Point mutations in a minibinder against dUTP diphosphatase

A tryptophan on a strand of dUTP diphosphatase was the landmark of this site. Methionines, a leucine and isoleucines extended the nonpolar surface across neighboring strands and a loop with exposed backbone, while a helix contributed a histidine and a lysine.

The target sequence was: MKLKIKLFDKTLPSPEYKSEKAAALDLYARQTTTIQPGEVGMVPLNIAMQLPKDHWVLMSARSSLHKKGVMMANGIGVGDEDYCGDNDEYRAALWNFTQQPVTIERGERIVQMIVMQREPVELEIVEKLDGKDRGGFGSTGSK

The 71-residue starting binder was: SDAARNRRMVGYLRPNFEQAQSLAAQLPKDHKAARGFIKSHAENYLDVFRDLGVKDAALEGRYKALLAPYQ

The predicted pose of the binder on its target:
């Protein structure tokens, strides 16, 4: 499967897997961005993309990002298929949870992404389900 | 104030937990990399509770429960 991507700054590396069998692509901060204490900053990630039909993007901070004093304001990111325009650059919304300014440098790898396949569903609303209860929310354990 | 700061932090953390829980229920059980994002999210946010003293024991417990399958 080929993924069409646009690089806004071609002097930065394209997204790439860390190793041949890695499942996630690293994304690079396109611009140095300073985020004030308690604020959310938008860090551009240098790419726009055209996802195949019935695909979406799962995005997460790299595992050490919180040690810089920021976290993704939306937790785990979801990129939808219709976010596919020539100027629809992906951005990381980073919340500075410290009391000091935090700077994300151009060229830092801060986010990773996985292209996911989705399975659209049609809902059927029922009054009762057939499955055996698992419990775990204070149930009495009676069947 | 400390209460206001805590309320702002919980305001960011609660929706992020709810999204992560929803994604954990929907993601393919055998997709190790996608499941790894859930694990890393829970680990990172538990560090926030510990290191920054965020006060919401119920929400912290929910993050621990989200992490438990990946230990």

The binder met the target with its first two helices and the loop between them. All structures and binding effects described here came from a predictive model, and none was measured at the bench. Each mutant carried one binder mutation and was compared with the reference, meaning the best design up to that point.

1. Y12L replaced a first-helix tyrosine that lay against that tryptophan, target W95, and against target A73. The mutant was predicted to be about as able to bind as the reference, which stayed in place. Leucine kept both contacts and also reached target M71, so an aromatic ring seemed unnecessary here.

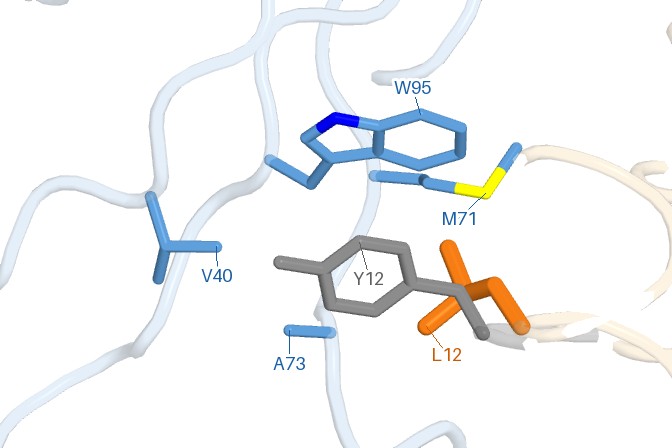
Y12L is shown with the old side chain in gray, the new one in orange, and target V40, M71, A73 and W95 in blue. Dashes in these pictures mark polar contacts in a single prediction; the discussion ignores those that don't recur across predictions.

2. V48W put a bulky indole on the second helix, where valine had touched target M71. The prediction classed it as affinity-reducing, and it was dropped. The model could no longer place the binder reliably, perhaps because tryptophan needed more room than this part of the interface offered.

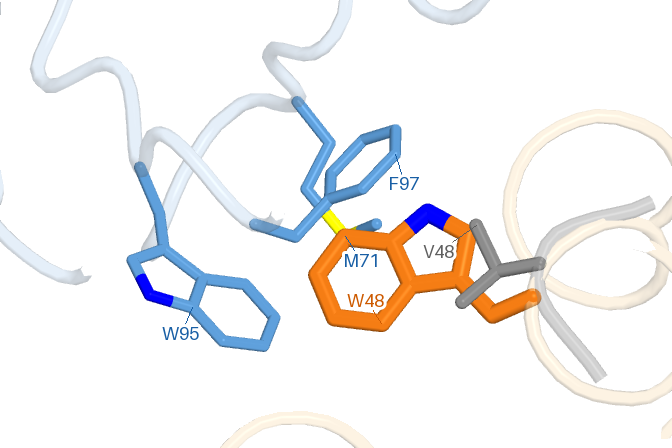
The V48W mutant is laid onto the reference pose, beside target M71, W95 and F97.

3. A33T enlarged a second-helix alanine that rested on target A23. Next to the reference, the mutant was predicted to bind worse, so alanine stayed. No dependable binding geometry emerged. Threonine branches close to the backbone, and it may have crowded a close approach or unsettled the start of the helix.

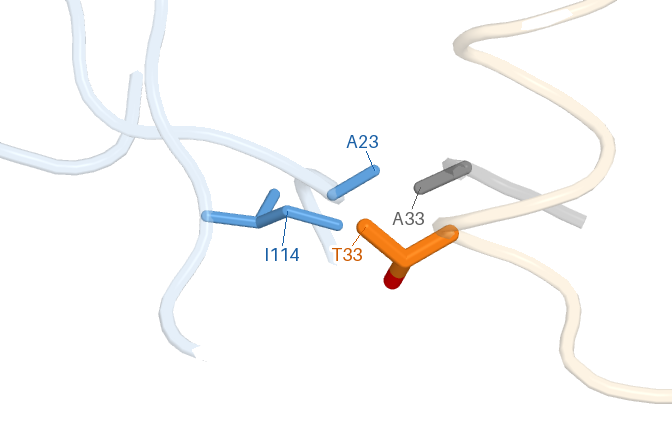
A33T is shown with target A23 and I114.

4. N16E changed a first-helix asparagine that touched target G75 and hydrogen-bonded to its backbone. The mutation was expected to leave binding much as it was, and was not adopted. Glutamate kept a backbone hydrogen bond but gave up the packing. Binder L23 gained target L58 and binder P28 gained target M116, while binder Y12 lost target A73, so the changes may have cancelled out.

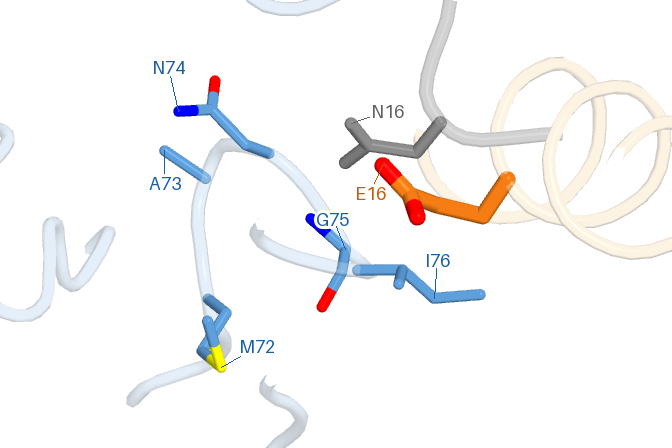
N16E is shown with the target stretch from M72 to I76.

5. Y12T put a small polar residue in place of the tyrosine on target A73 and W95. It was classed as roughly neutral for predicted affinity, and the reference stood. Threonine made no persistent contact with the target. Taken with the leucine result, this suggested that the side chain at position 12 contributed little in the starting design.

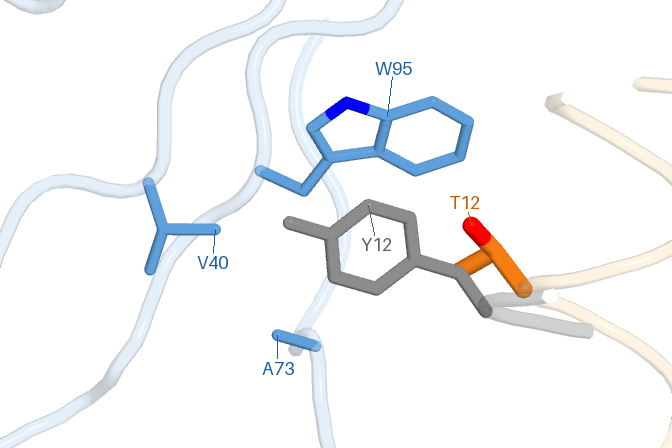
Y12T is shown with target V40, A73 and W95.

6. F37H altered the second-helix phenylalanine that sat among target A24, L58, M59, S60, Q112, M113 and I114. Modelled binding was weaker than for the reference, and the mutation was discarded. The binder had no well-defined placement. A smaller, more polar imidazole was probably a poor cover for this largely nonpolar face of the strands.

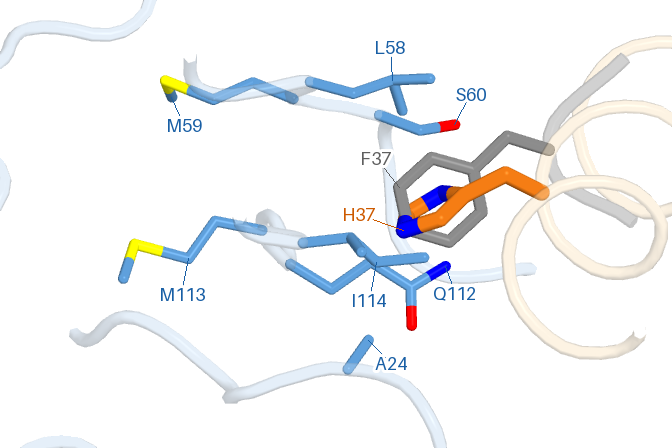
F37H is shown with target residues including L58, M59, S60 and I114.

7. L23E introduced a carboxylate on the first helix, where leucine had leaned on target I76. This was predicted to leave the binder less able to bind, and leucine was retained. The model settled on no convincing complex. The likely cost was stripping water from a charge beside a hydrocarbon side chain that could offer nothing in return.

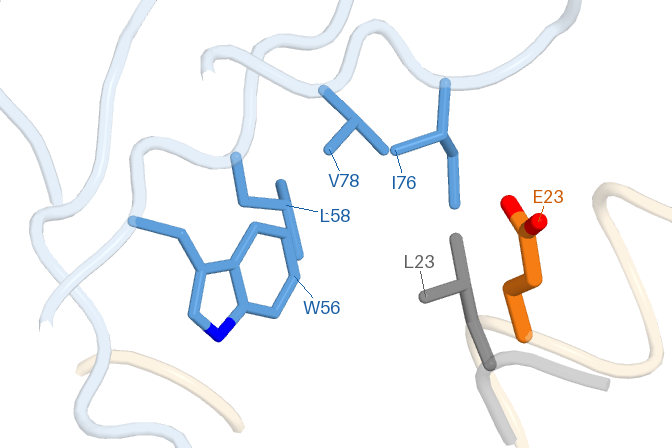
L23E is shown with target W56, L58, I76 and V78.

8. F37Y added a hydroxyl to the ring nestled against target L58, M59, S60, I114 and their neighbors. The computed verdict was affinity-reducing, so the reference was unchanged. The docking became uncertain. Since the ring was otherwise the same, its tip may have lacked either room or a partner for a polar group.

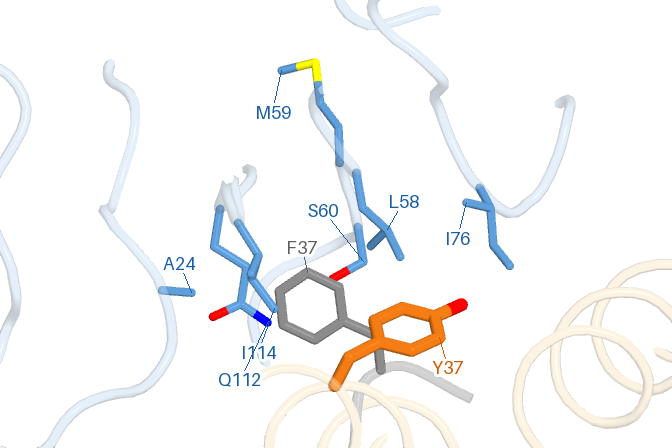
F37Y is shown with target residues including L58, S60, I76 and I114.

9. A20T changed a first-helix alanine that only grazed target I76. Against the reference, the mutant was predicted to bind far better, and it became the new reference. Threonine itself still made only glancing contact with I76, but binder L23, H41 and D51 picked up target L58, S60 and K67, respectively. The binder may have seated itself a little differently, though the contacts at position 20 did not explain so large a gain.

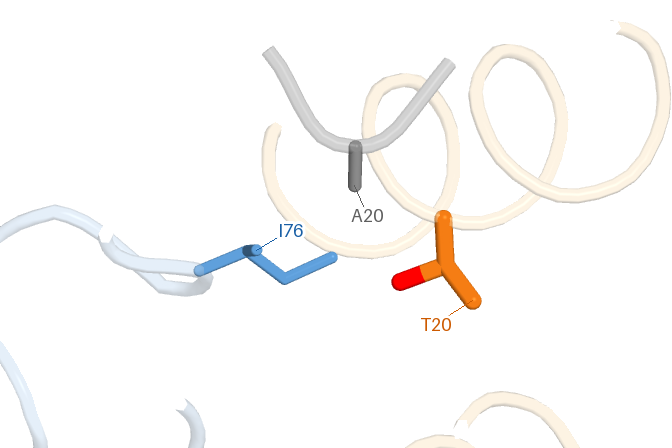
A20T is shown with target I76.

10. V48T swapped a methyl for a hydroxyl on the valine, which in this reference touched target H66. The mutant was expected to be far less able to bind, and was set aside. Threonine touched target H66 and M71, while binder H31 lost target M116. With the shape nearly unchanged, polarity was the likely problem. Together with V48W, this pointed to a need for a compact nonpolar residue.

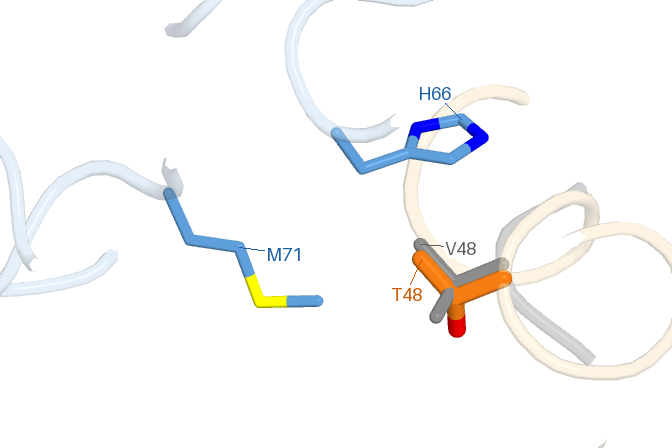
V48T is shown with target H66 and M71.

11. H41V replaced a second-helix histidine lying against target S60 and I76. The prediction classed it as affinity-enhancing, and it joined A20T in the reference. Valine touched only I76, and binder P28 came onto target M116. A small hydrocarbon plausibly suited the isoleucine better than an imidazole whose nitrogens had no evident hydrogen-bond partner on the target.

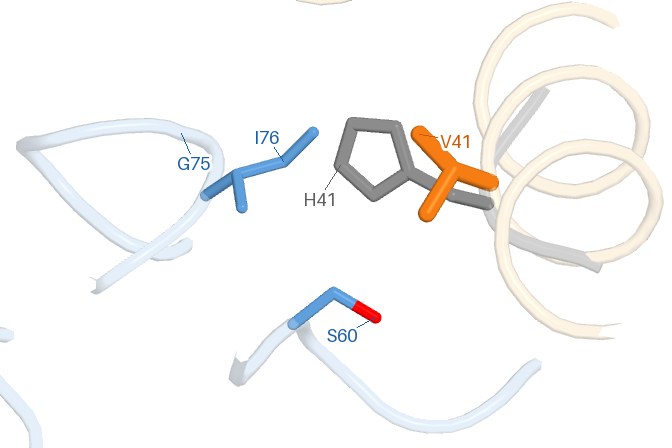
H41V is shown with target S60, G75 and I76.

12. L27R placed a long, charged side chain in the binder's connecting loop, where leucine had covered target W56 and L58. Predicted binding fell far below that of the reference, and leucine stayed. Arginine found no lasting contact. Binder Q19 also lost its hydrogen bond to the target N74 backbone, and binder L23 and P28 came away from target I76 and M116. The leucine seemed to anchor both the loop and the adjoining helix.

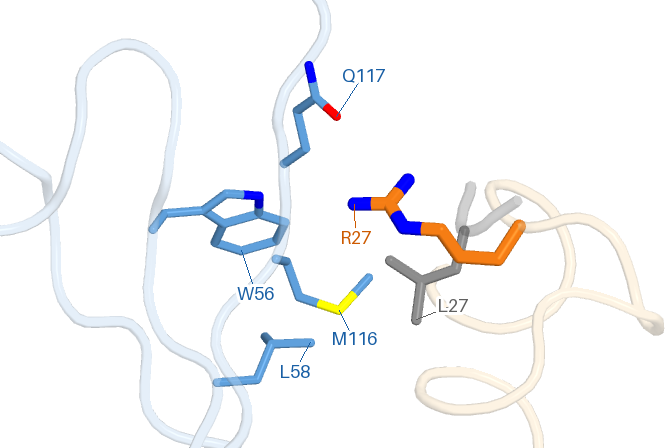
L27R is shown with target W56, L58, M116 and Q117.

13. K32M removed the charge from a lysine early in the second helix that had no regular partner on the target. The binder was predicted to remain about as able to bind, and the mutation was not carried forward. Methionine did not engage the target either, as might be expected of a position facing solvent.

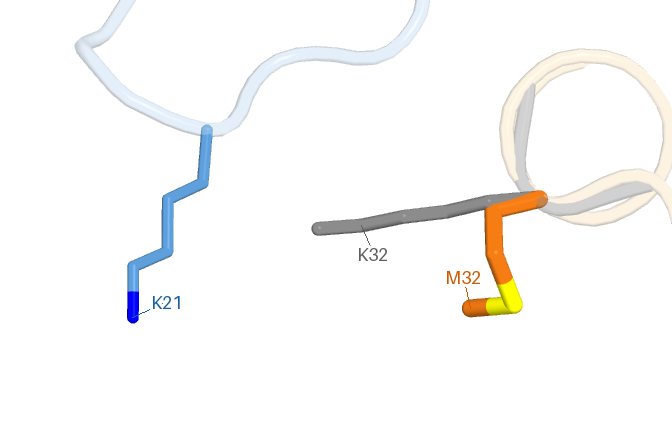
K32M is shown with target K21.

14. D51T replaced a second-helix aspartate that hydrogen-bonded to target H66 and touched both H66 and K67. It was classed as strongly affinity-reducing in the model, and was dropped. Threonine still hydrogen-bonded to H66, and binder D47 gained a hydrogen bond and packing there, but position 51 lost its own packing. The negative charge near target K67 may have mattered more than the hydrogen bond alone.

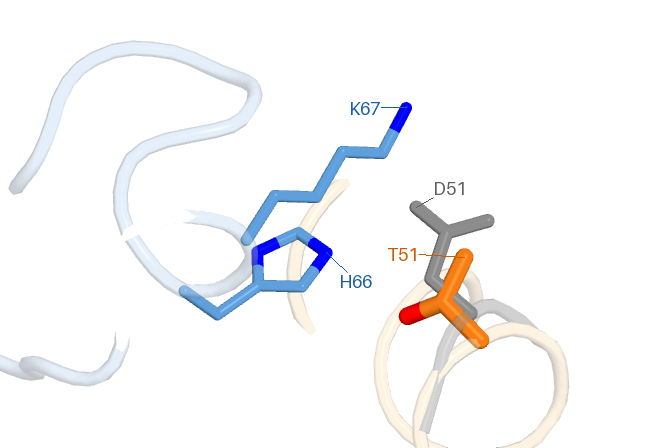
D51T is shown with target H66 and K67.

15. F37W enlarged the ring that now contacted target L58, M59, S60, I76 and I114. Compared with the reference, the mutant was computed to bind far worse, so phenylalanine remained. Tryptophan gained a hydrogen bond to target S60 but lost M59, and binder L23 lost target L58. Like histidine and tyrosine, it changed the shape and added a polar group, in a site that apparently preferred a plain phenyl ring.

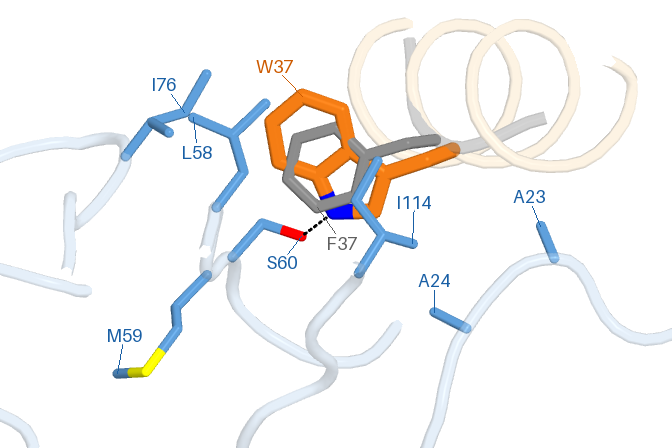
F37W is shown with target residues including L58, M59, S60, I76 and I114.

16. A34M lengthened a second-helix alanine that sat against target M116. The mutation was predicted to leave the binder much less able to bind, and was rejected. Methionine still touched M116, and binder L27 now reached it too, but binder P28 and H31 both lost it and binder F37 lost target I76. The extra bulk probably propped this end of the binder away from its previous seat.

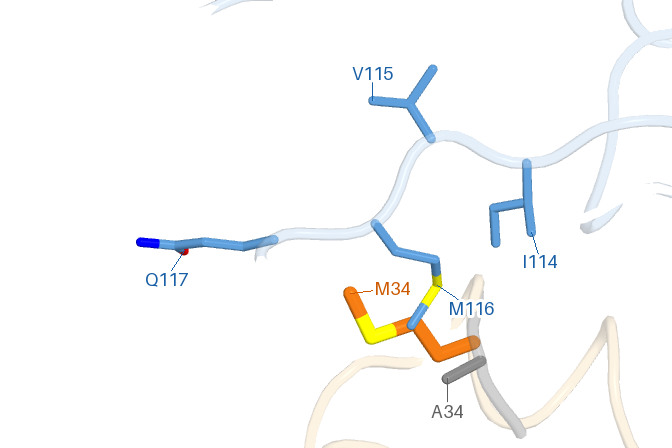
A34M is shown with target I114, V115, M116 and Q117.

17. L52R changed a second-helix leucine that contacted target H66 and F97. The computed classification was strongly affinity-reducing, and the reference held. Arginine stayed on F97 and hydrogen-bonded to the backbone of target H66 and K67, while binder P28 lost target M116. Those bonds presumably did not repay the cost of putting a charge where leucine had fitted.

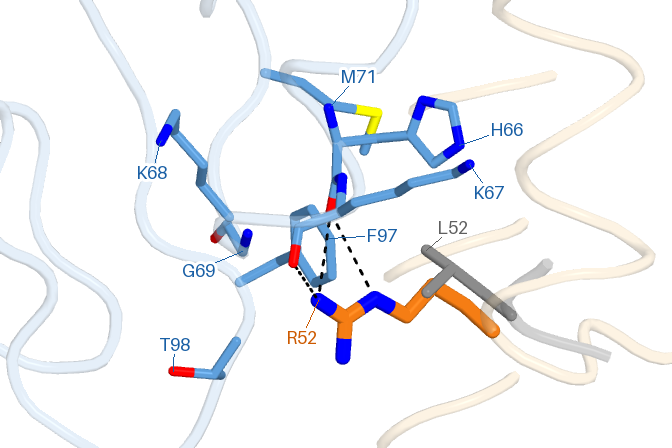
L52R is shown with target residues including H66, K67, M71 and F97.

18. D51Q substituted a longer, neutral amide for the aspartate at target H66 and K67. Beside the reference, the mutant was predicted to bind far worse, and aspartate was kept. There was no trustworthy complex from which to read contacts. Glutamine and threonine can both form hydrogen bonds, so their shared result suggested that the short, charged carboxylate was what counted.

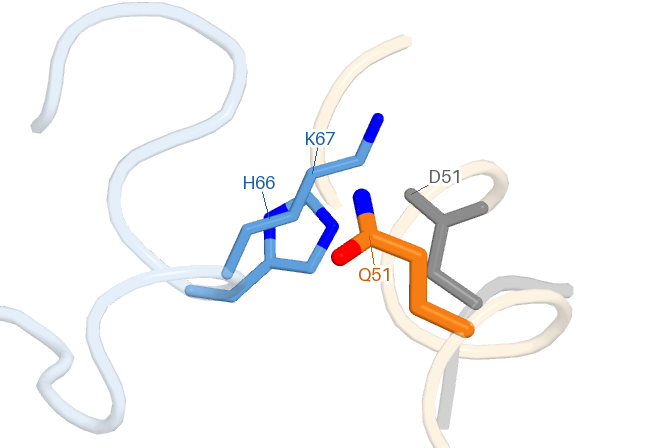
The D51Q mutant is laid onto the reference pose, beside target H66 and K67.

19. R5F put an aromatic ring early in the first helix, where arginine had made no stable target contact. The mutant was predicted to be better able to bind, and it became the reference. Phenylalanine settled against target F97, and binder R8 gained a hydrogen bond to the backbone of the same residue. The pairing of rings likely extended the nonpolar interface and steadied this end of the helix.

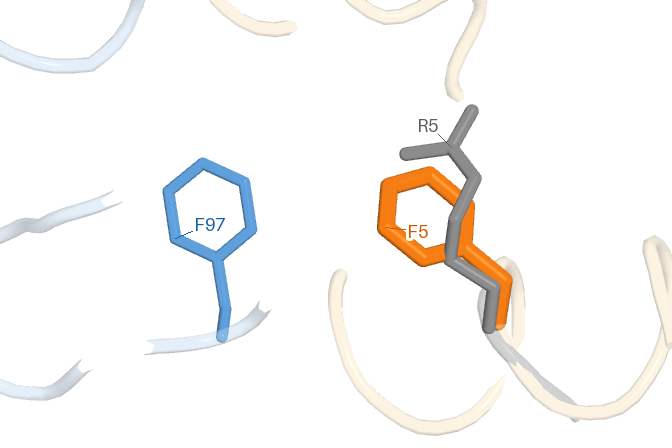
R5F is shown with target F97.

The best design of the series combined A20T, H41V and R5F. It was predicted to bind far better than the starting binder, and its interface was modelled with confidence.

Its sequence was: SDAAFNRRMVGYLRPNFEQTQSLAAQLPKDHKAARGFIKSVAENYLDVFRDLGVKDAALEGRYKALLAPYQ

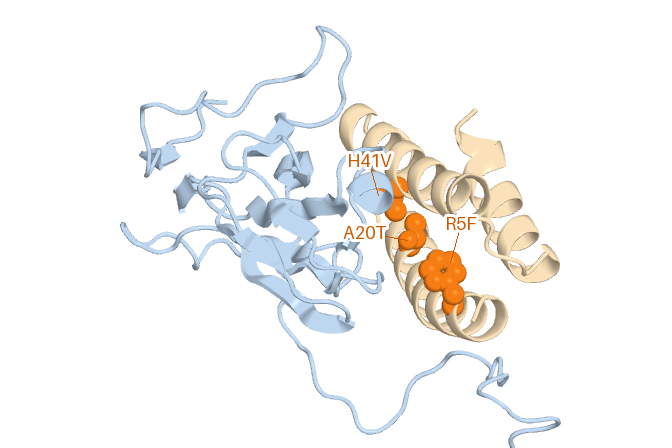
The whole final complex is shown with the target in pale blue, the binder in pale orange, and the side chains changed by R5F, A20T and H41V as orange spheres.

Overall, the predictions favored a closely fitted nonpolar face. At its center was binder F37, over target L58, M59, S60, I76 and I114, and none of the other rings tried could stand in for it. Binder L23 and L27 covered the patch formed by target W56, L58 and I76, and valine was preferred to histidine at binder position 41. Toward the other end, binder V48, L52 and F5 met the surface made by target H66, M71 and F97. Threonine was strongly favored over alanine at binder position 20, for reasons that remained unclear.

Among polar residues, the clearest preference was for aspartate at binder position 51, beside target H66 and K67. Binder R8, Q19 and N44 hydrogen-bonded to target backbone and binder S40 to target Q112, although no mutant tested their worth. Binder positions 12, 16 and 32 tolerated the mutations tried. The predictions argued against enlarging binder A33, A34 or V48, and against putting charge or polarity at positions 23, 27, 37, 48 or 52, even where the new side chain gained a hydrogen bond.